The target was 7,8-dihydroneopterin aldolase from Bacillales, with the sequence: MDKIFVEGMRFYGYHGAYRAENELGQRFNADVVLEMDTRNAASTDELEDTVNYALVYSLAQEIIEGDAVQLVETLANRLADRLLEVFPPVQGVTVKVTKPDPPIHGHYNAVAVEVSRERRRNEH

The starting binder was a nanobody of 113 residues, numbered sequentially and not by an antibody scheme: EVQLVESGGGVVQPGGSLRLSCVASRITFRLLIVAWYRQTPGNQRDWLATITNDGQKWYADSVKGRFTVSRDNAKNTVYLQMNSLRPEDTALYYCRDLLRGYWGQGTLVTVSS

Here is the predicted structure of the unmutated complex.
Amino acid sequence: MDKIFVEGMRFYGYHGAYRAENELGQRFNADVVLEMDTRNAASTDELEDTVNYALVYSLAQEIIEGDAVQLVETLANRLADRLLEVFPPVQGVTVKVTKPDPPIHGHYNAVAVEVSRERRRNEH
Amino acid sequence: EVQLVESGGGVVQPGGSLRLSCVASRITFRLLIVAWYRQTPGNQRDWLATITNDGQKWYADSVKGRFTVSRDNAKNTVYLQMNSLRPEDTALYYCRDLLRGYWGQGTLVTVSS
């Protein structure tokens, strides 16, 4: 299955279980991989036959810069589900949401959650 | 918050046409991505068509060629033109804001003699 990458999307949001996260906010990164057959789009050379990358960005922005949630898992799962709903030709999606500067005790580079979804048979 | 209101449902004879409208309120931008669904009693909602803010469109096989989705960004409105209607198209029709996940209240379409 061919893959389409939309990587390095950077946002600012107020998600988190801690009050400081909800009040001060922090940066969030998103990386999206969409699985679809690209051969039809390549043969027609029509934008209508592939995924519009600007829409992937807008969807990620709406979720990650929208109403605050507690868990990064929520963001990643919601974005993955929404990508499958928006783009019927997409057969699978992988979403990684990263907190590059998490306000947690310890010595970390980042905290991230990656989720993967496949379109079920008879699902669009 | 964003609200979606469907309209245009009603009773129509087989072979007839209806045009449904989905009006979005409290939204001032062109980021609305809308899908149409329908539901019969006791069943899950079935996806019918999607239109993106830049005009990309997809249709379920069951309605391809009979239904057309379109949008008027100046009115924040998405339309579902339903032609060659059949009794099995009888359902409650919903629009959904795919960016935010919100549903409209639904509009009833009945196709009968």

The site combined helical and loop residues of the target. Leu47, Leu55, Leu59, Val86, Phe87, Pro88 and Pro89 offered nonpolar surface, Thr50, Asn52 and Ser58 polar groups, and Glu48, Glu62, Arg82 and Glu85 charges. All structures and effects on binding were computed, not measured. Each mutant was made from the running best, initially the starting nanobody, and compared with it.

The first mutant combined W58M and L98D. Binder Trp58, in CDR2, had rested on target Pro88 and Pro89, while Leu98, in CDR3, lay against target Glu85 and Val86 and made a backbone hydrogen bond to Arg82. The pair was predicted to be very damaging, and no reliable complex emerged. Lost aromatic surface or a new acid beside target Glu85 could each have been responsible.

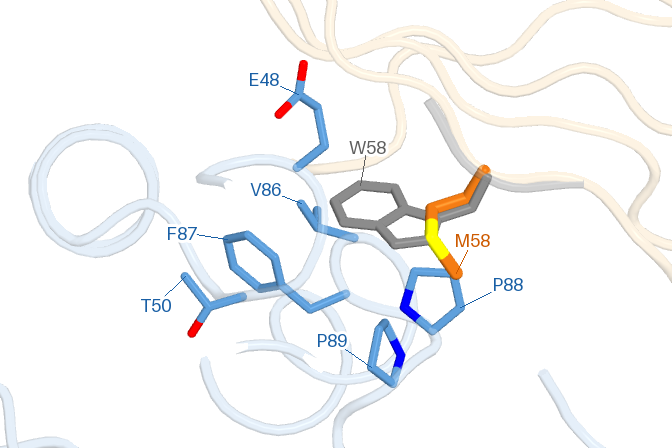
W58M laid onto the earlier pose near target Pro88 and Pro89, with the old side chain gray, the new one orange and target residues blue. Each close-up shows one of several predicted models, with close polar atoms joined by dashes; a bond that most other predictions lack is treated as absent in the text.

D54N removed the charge from a CDR2 aspartate that hydrogen-bonded to target Asn52. The change was predicted to be tolerated, without gain. The asparagine only grazed Asn52, suggesting that this hydrogen bond contributed little.

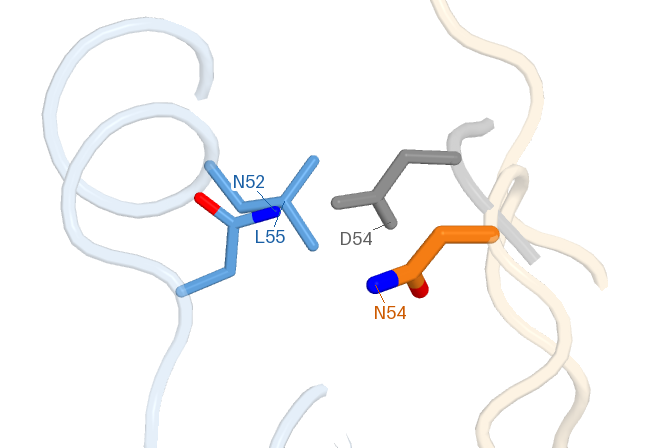
D54N beside target Asn52 and Leu55.

I33Y and R96T altered a CDR1 isoleucine touching target Leu55 and Val86, and a CDR3 arginine that formed a salt bridge with target Glu85 close to Arg82. This mutant came out far behind in the prediction and could not be placed with confidence. The tyrosine may have crowded the nonpolar patch, and threonine could not supply the salt bridge.

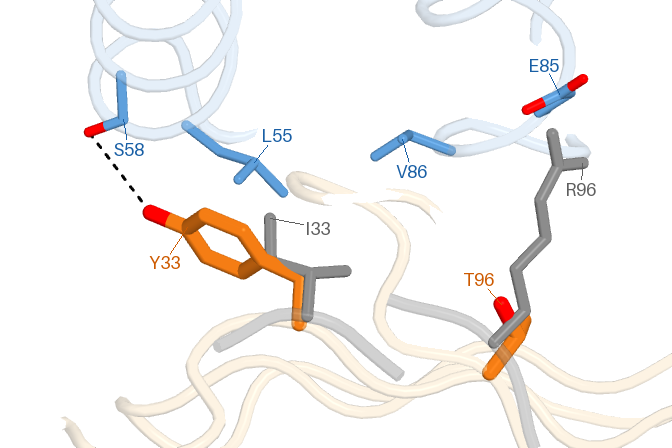
I33Y and R96T with target Leu55, Ser58, Glu85 and Val86.

L98F put a ring in place of the binder leucine lying against target Glu85 and Val86. The result was a poorer predicted binder, with an uncertain pose. A rigid, bulky side chain may have fitted this helical surface less well.

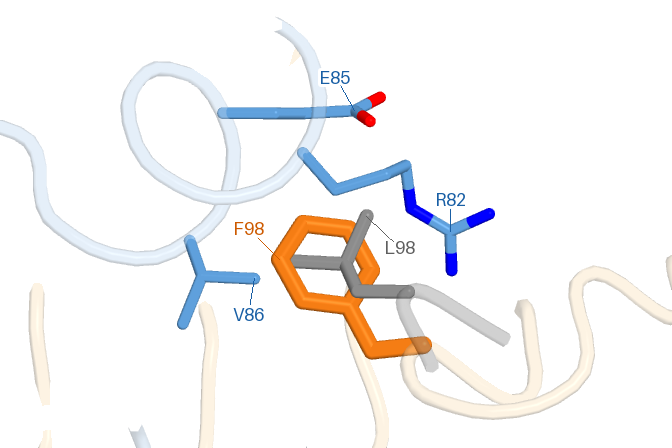
L98F near target Arg82, Glu85 and Val86.

T52Y and Q56R were made together in CDR2, where Thr52 touched target Leu55, and Gln56 touched target Glu48 and hydrogen-bonded to the backbone of Thr50. The mutant came out about level in the prediction and was not kept. The tyrosine met target Leu55 and Phe87 and bonded to the Val86 backbone. The arginine bonded to the backbones of target Leu47 and Thr50 and lay along Leu47, Glu48 and Asn52. The added contacts thus brought no evident benefit.

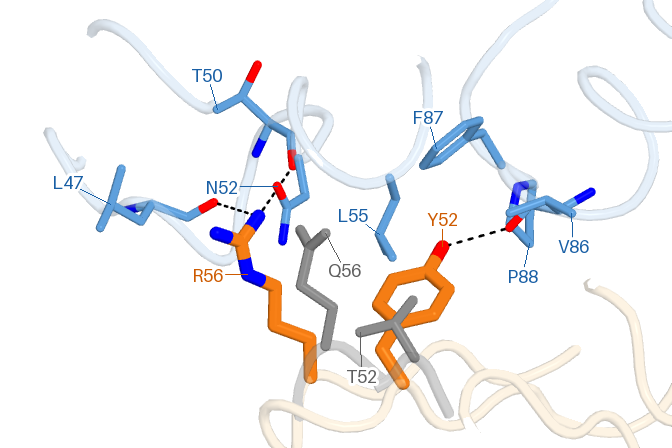
T52Y and Q56R among target Leu47, Thr50, Asn52, Leu55, Val86 and Phe87.

Q56S shortened the same binder glutamine, which reached target Glu48 and Thr50. The change was computed to be neutral. Serine held no lasting contact with the target, so the glutamine's interactions appeared dispensable.

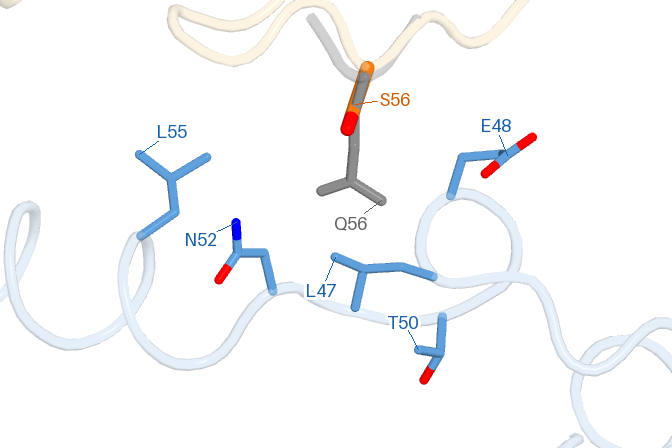
Q56S with target Leu47, Glu48, Thr50 and Asn52.

T52S took a methyl group from the binder threonine next to target Leu55. This mutant was expected to be a weaker binder, and its position on the target was unresolved. The methyl group may have helped to cover Leu55 or to steady CDR2.

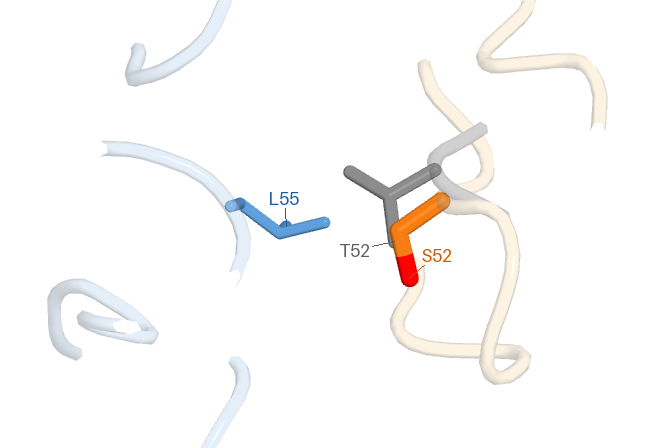
T52S beside target Leu55.

W58I exchanged the binder tryptophan on target Pro88 and Pro89 for a smaller, branched residue. It was computed to be strongly unfavorable, leaving no dependable pose. Prolines stack well against aromatic rings, and hydrophobicity alone probably could not replace the broad face of the indole.

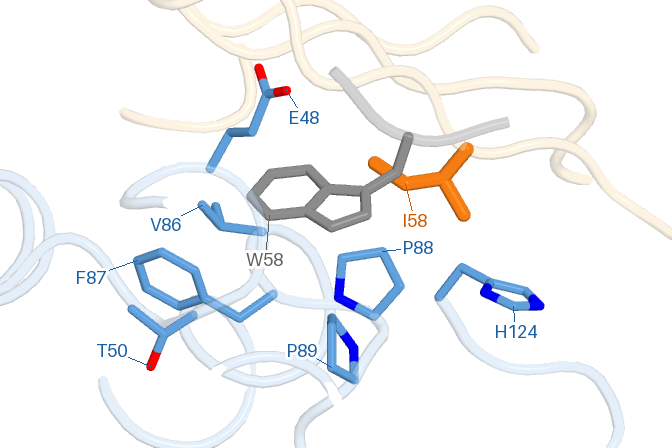
W58I near target Val86, Phe87, Pro88 and Pro89.

G101Y added a large side chain to a CDR3 glycine in marginal contact with target Arg82. Predicted binding was essentially unchanged, and the starting nanobody remained the running best. The tyrosine lay against Arg82, but covering that residue was apparently not enough to help.

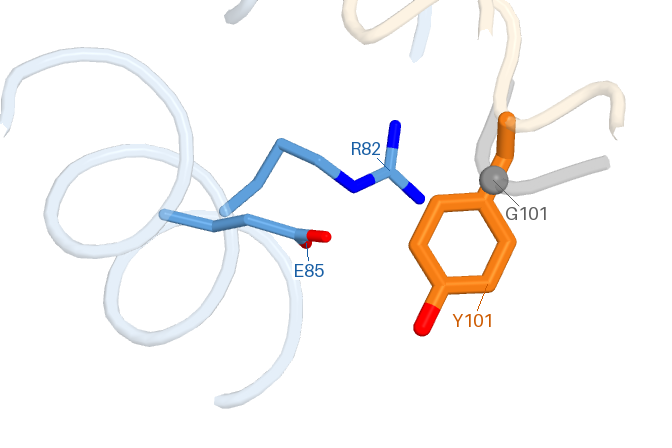
G101Y with target Arg82 and Glu85.

L99I and G101E changed the CDR3 leucine that touched target Ser58, Leu59 and Glu62, along with the glycine near target Arg82. The pair was predicted to be advantageous and became the running best. Binder Ile99 retained contact with Leu59 and Glu62 and made a backbone hydrogen bond to Arg82, while binder Glu101 formed a salt bridge with Arg82 despite lying near target Glu85. Elsewhere, binder Leu31 reached target Leu55, Gln56 no longer packed against target Glu48, and Arg96 was no longer close to target Arg82. The new charge pairing was a plausible cause, although neither change was tested alone.

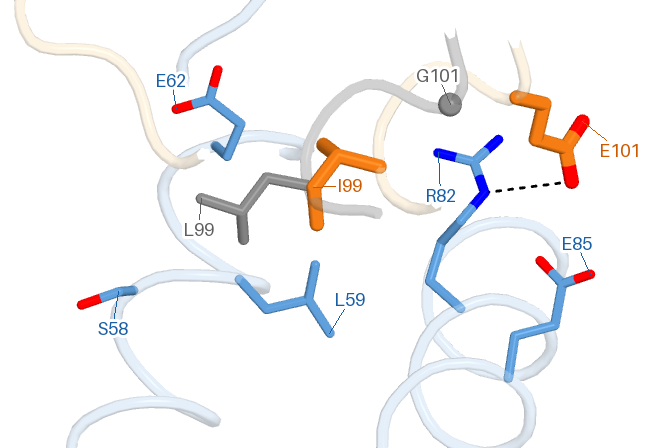
L99I and G101E with target Ser58, Leu59, Glu62, Arg82 and Glu85.

On this background, D54N and W58S replaced the binder's partner for target Asn52 and the tryptophan now covering target Phe87, Pro88 and Pro89. The mutant was a far poorer predicted binder, with no convincing complex. Since D54N had been tolerated earlier, loss of the tryptophan was the likelier cause.

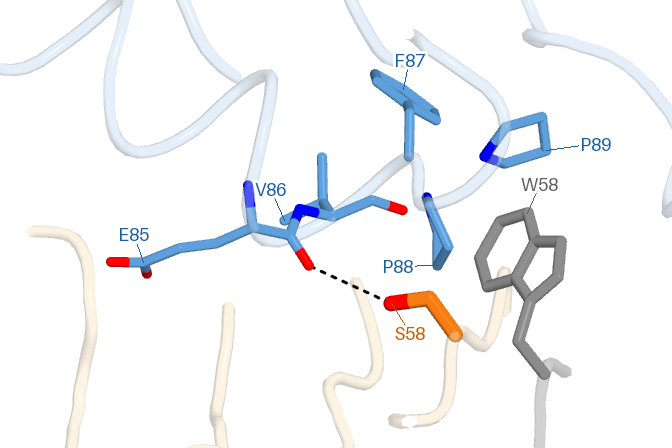
W58S near target Phe87, Pro88 and Pro89.

T52I made the binder residue against target Leu55 larger and wholly nonpolar. The change was predicted to be severely damaging, and no pose could be trusted. Size alone was an unlikely reason, because tyrosine had been accepted alongside Q56R. The missing hydroxyl or the shape of isoleucine may have mattered, but the contacts did not settle this.

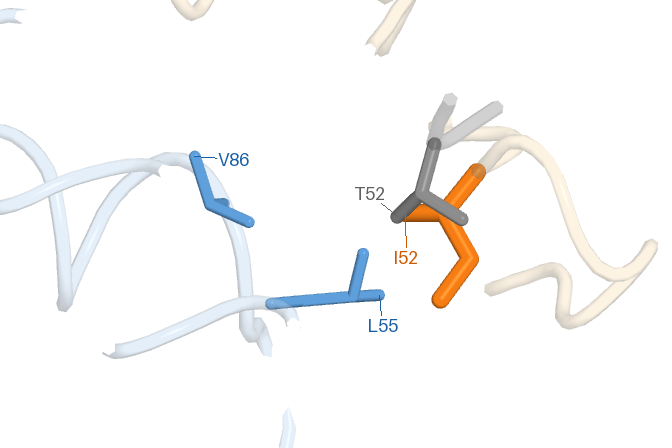
T52I beside target Leu55 and Val86.

Q56A trimmed the binder glutamine, by then hydrogen-bonded to the backbones of target Glu48 and Thr50, to a methyl side chain. It came out far ahead in the prediction and was carried forward. The alanine sat against Glu48 and the pose shifted, bringing binder Ile33 onto target Phe87 and binder Asp54 onto target Leu47. Binder Arg96 again lay near target Arg82, Arg30 lost a salt bridge to target Glu62, and Leu31 left target Leu55 and Ser58. A small nonpolar residue may have let CDR2 settle more snugly. Shortening alone seemed insufficient, since serine had been neutral, albeit on an earlier background.

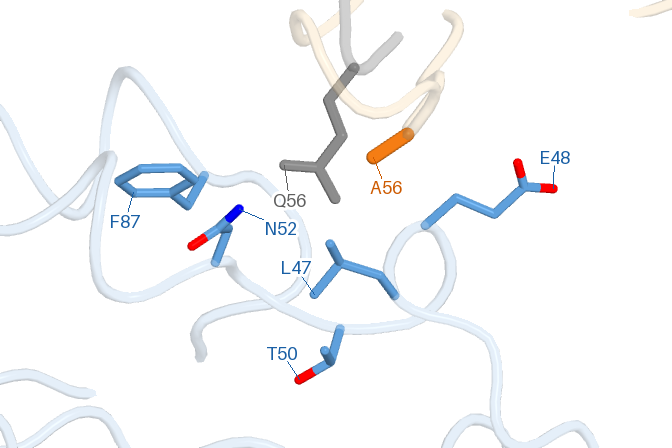
Q56A with target Leu47, Glu48, Thr50 and Phe87.

R96Y and I99E replaced the binder arginine paired with target Glu85 and the isoleucine lying on target Ser58, Leu59 and Glu62. Together they were computed to be highly unfavorable, and the binding mode became uncertain. Removing a salt bridge and placing an acid near Glu62 were both plausible liabilities.

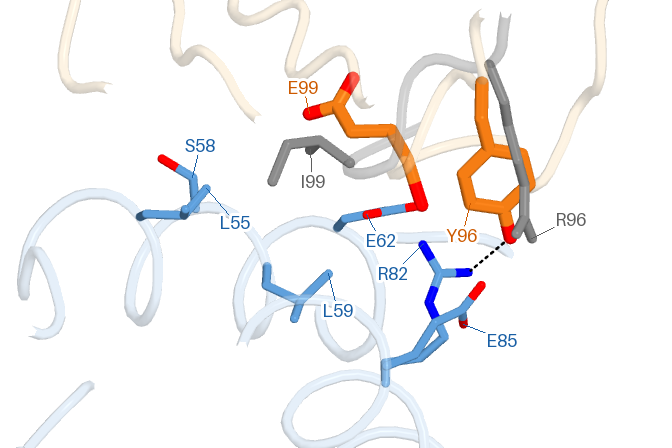
R96Y and I99E among target Ser58, Leu59, Glu62, Arg82 and Glu85.

I33D was combined with R100V. Binder Ile33 had contacted target Leu55, Val86 and Phe87, and Arg100, in CDR3, had formed a salt bridge with target Glu62. A much weaker binder was expected, and the model found no assured placement. Burying a carboxylate in a nonpolar patch was probably costly, though its effect could not be separated from that of losing the arginine.

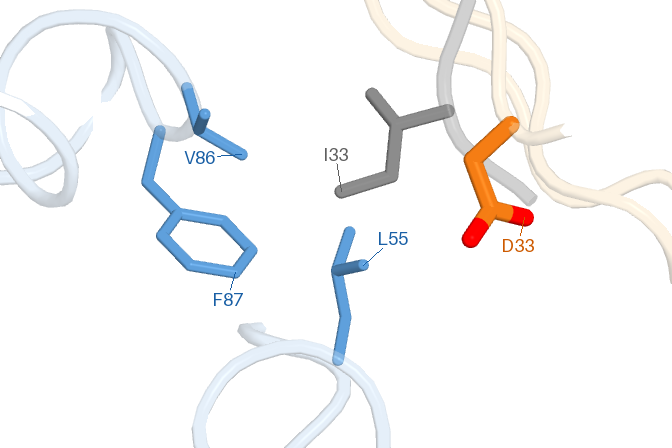
I33D near target Leu55, Val86 and Phe87.

T52D introduced a charge at the binder threonine touching target Leu55. This mutant fell far behind in the prediction. The aspartate hydrogen-bonded to target Asn52 in a shifted pose, where binder Trp58 reached target Glu48 and Ile99 reached target Leu55. However, binder Ile33 lost target Val86 and Phe87, and Asp54 lost target Leu47. The acid seemed to gain a polar partner at the expense of more useful packing.

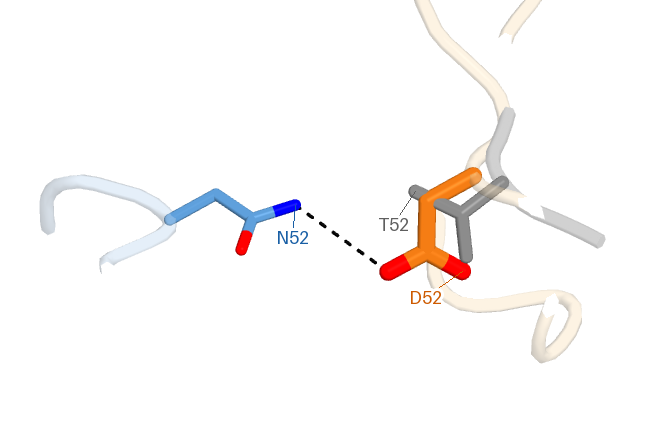
T52D and target Asn52, with the old binder laid onto the new pose.

D54V and R96F made two charged binder residues hydrophobic. Asp54 had touched target Leu47 and bonded to Asn52, while Arg96 had paired with target Glu85. The combination was predicted to be very damaging and gave no well-defined complex. Either change could have contributed, as neither new side chain could make the former polar interaction.

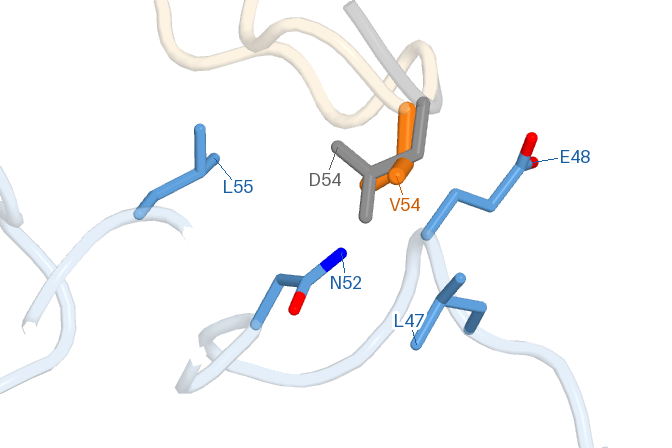
D54V laid onto the earlier pose near target Leu47, Glu48, Asn52 and Leu55.

R96I changed only the binder arginine that bridged to target Glu85 near the like charge of Arg82. It was computed to be unfavorable. Isoleucine found no stable partner, binder Glu101 now lay near target Glu85, and binder Arg100 lost its salt bridge to target Glu62. The arginine's attraction to Glu85 probably outweighed any repulsion from Arg82.

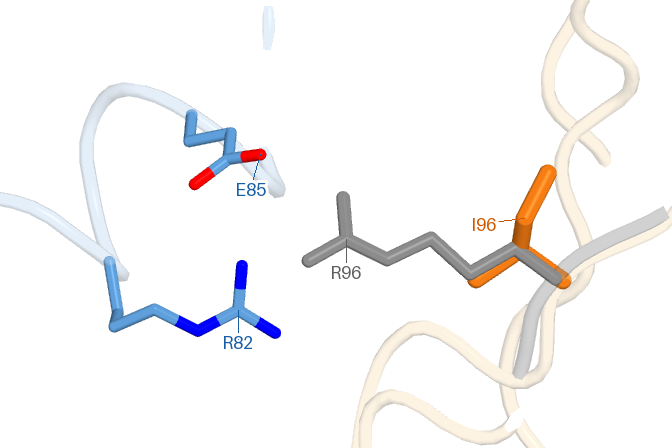
R96I with target Arg82 and Glu85.

L98M replaced the binder leucine that now touched target Val86 and made a backbone hydrogen bond to Arg82. The mutant was a better predicted binder and became the running best. Methionine kept both interactions and also lay against target Glu85. Its flexible, unbranched chain may have followed the helix more closely than leucine or phenylalanine could, without the charge of aspartate.

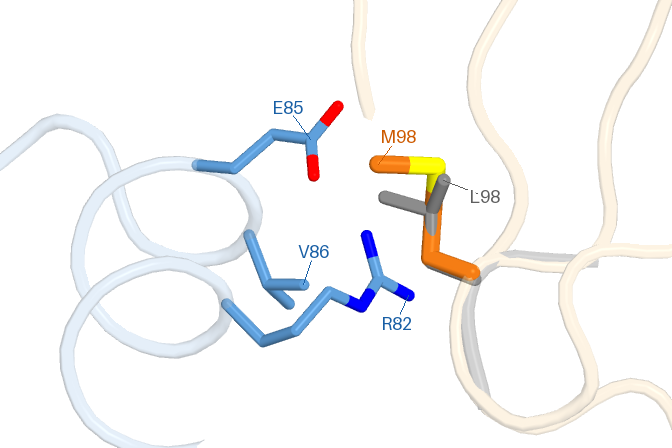
L98M beside target Arg82, Glu85 and Val86.

The best design overall carried Q56A, L98M, L99I and G101E. It came out far ahead of the starting nanobody in the prediction, and its interface was modelled with confidence.

Its sequence was: EVQLVESGGGVVQPGGSLRLSCVASRITFRLLIVAWYRQTPGNQRDWLATITNDGAKWYADSVKGRFTVSRDNAKNTVYLQMNSLRPEDTALYYCRDMIREYWGQGTLVTVSS

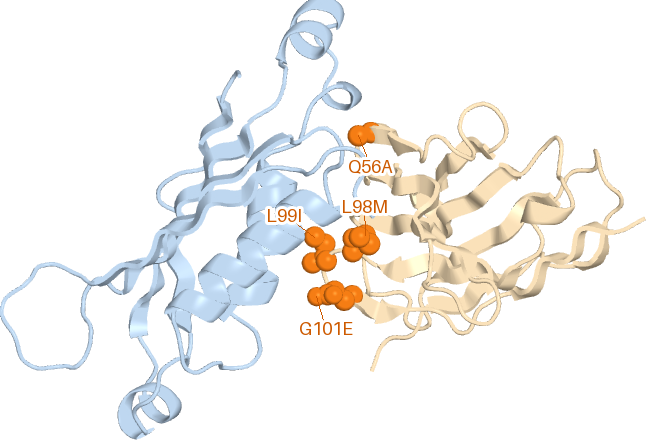
The whole final complex, with the target pale blue, the binder pale orange and the side chains that differ from the start as orange spheres.

Taken together, the predictions favored a binder that covered the target's nonpolar surface with well-matched shapes. These were tryptophan at binder position 58 over target Phe87, Pro88 and Pro89, isoleucine at 33 against Leu55, Val86 and Phe87, and threonine at 52 beside Leu55. They also favored a small alanine at binder position 56 against target Glu48, a flexible methionine at 98 along Glu85 and Val86, and an aliphatic residue at 99 on Leu59. The preferred CDR3 complemented the target's charges, pairing binder Arg96 with target Glu85, Arg100 with Glu62 and Glu101 with Arg82, although only Arg96 was tested in isolation.

The predictions argued against a smaller residue at binder position 58, serine, isoleucine or aspartate at 52, phenylalanine at 98, and loss of the arginine at 96. Acids at 33, 98 and 99 also appeared unsuitable, on the less certain evidence of paired changes. Large side chains that merely added contacts, at 52 and 56 together or at 101, offered no predicted advantage.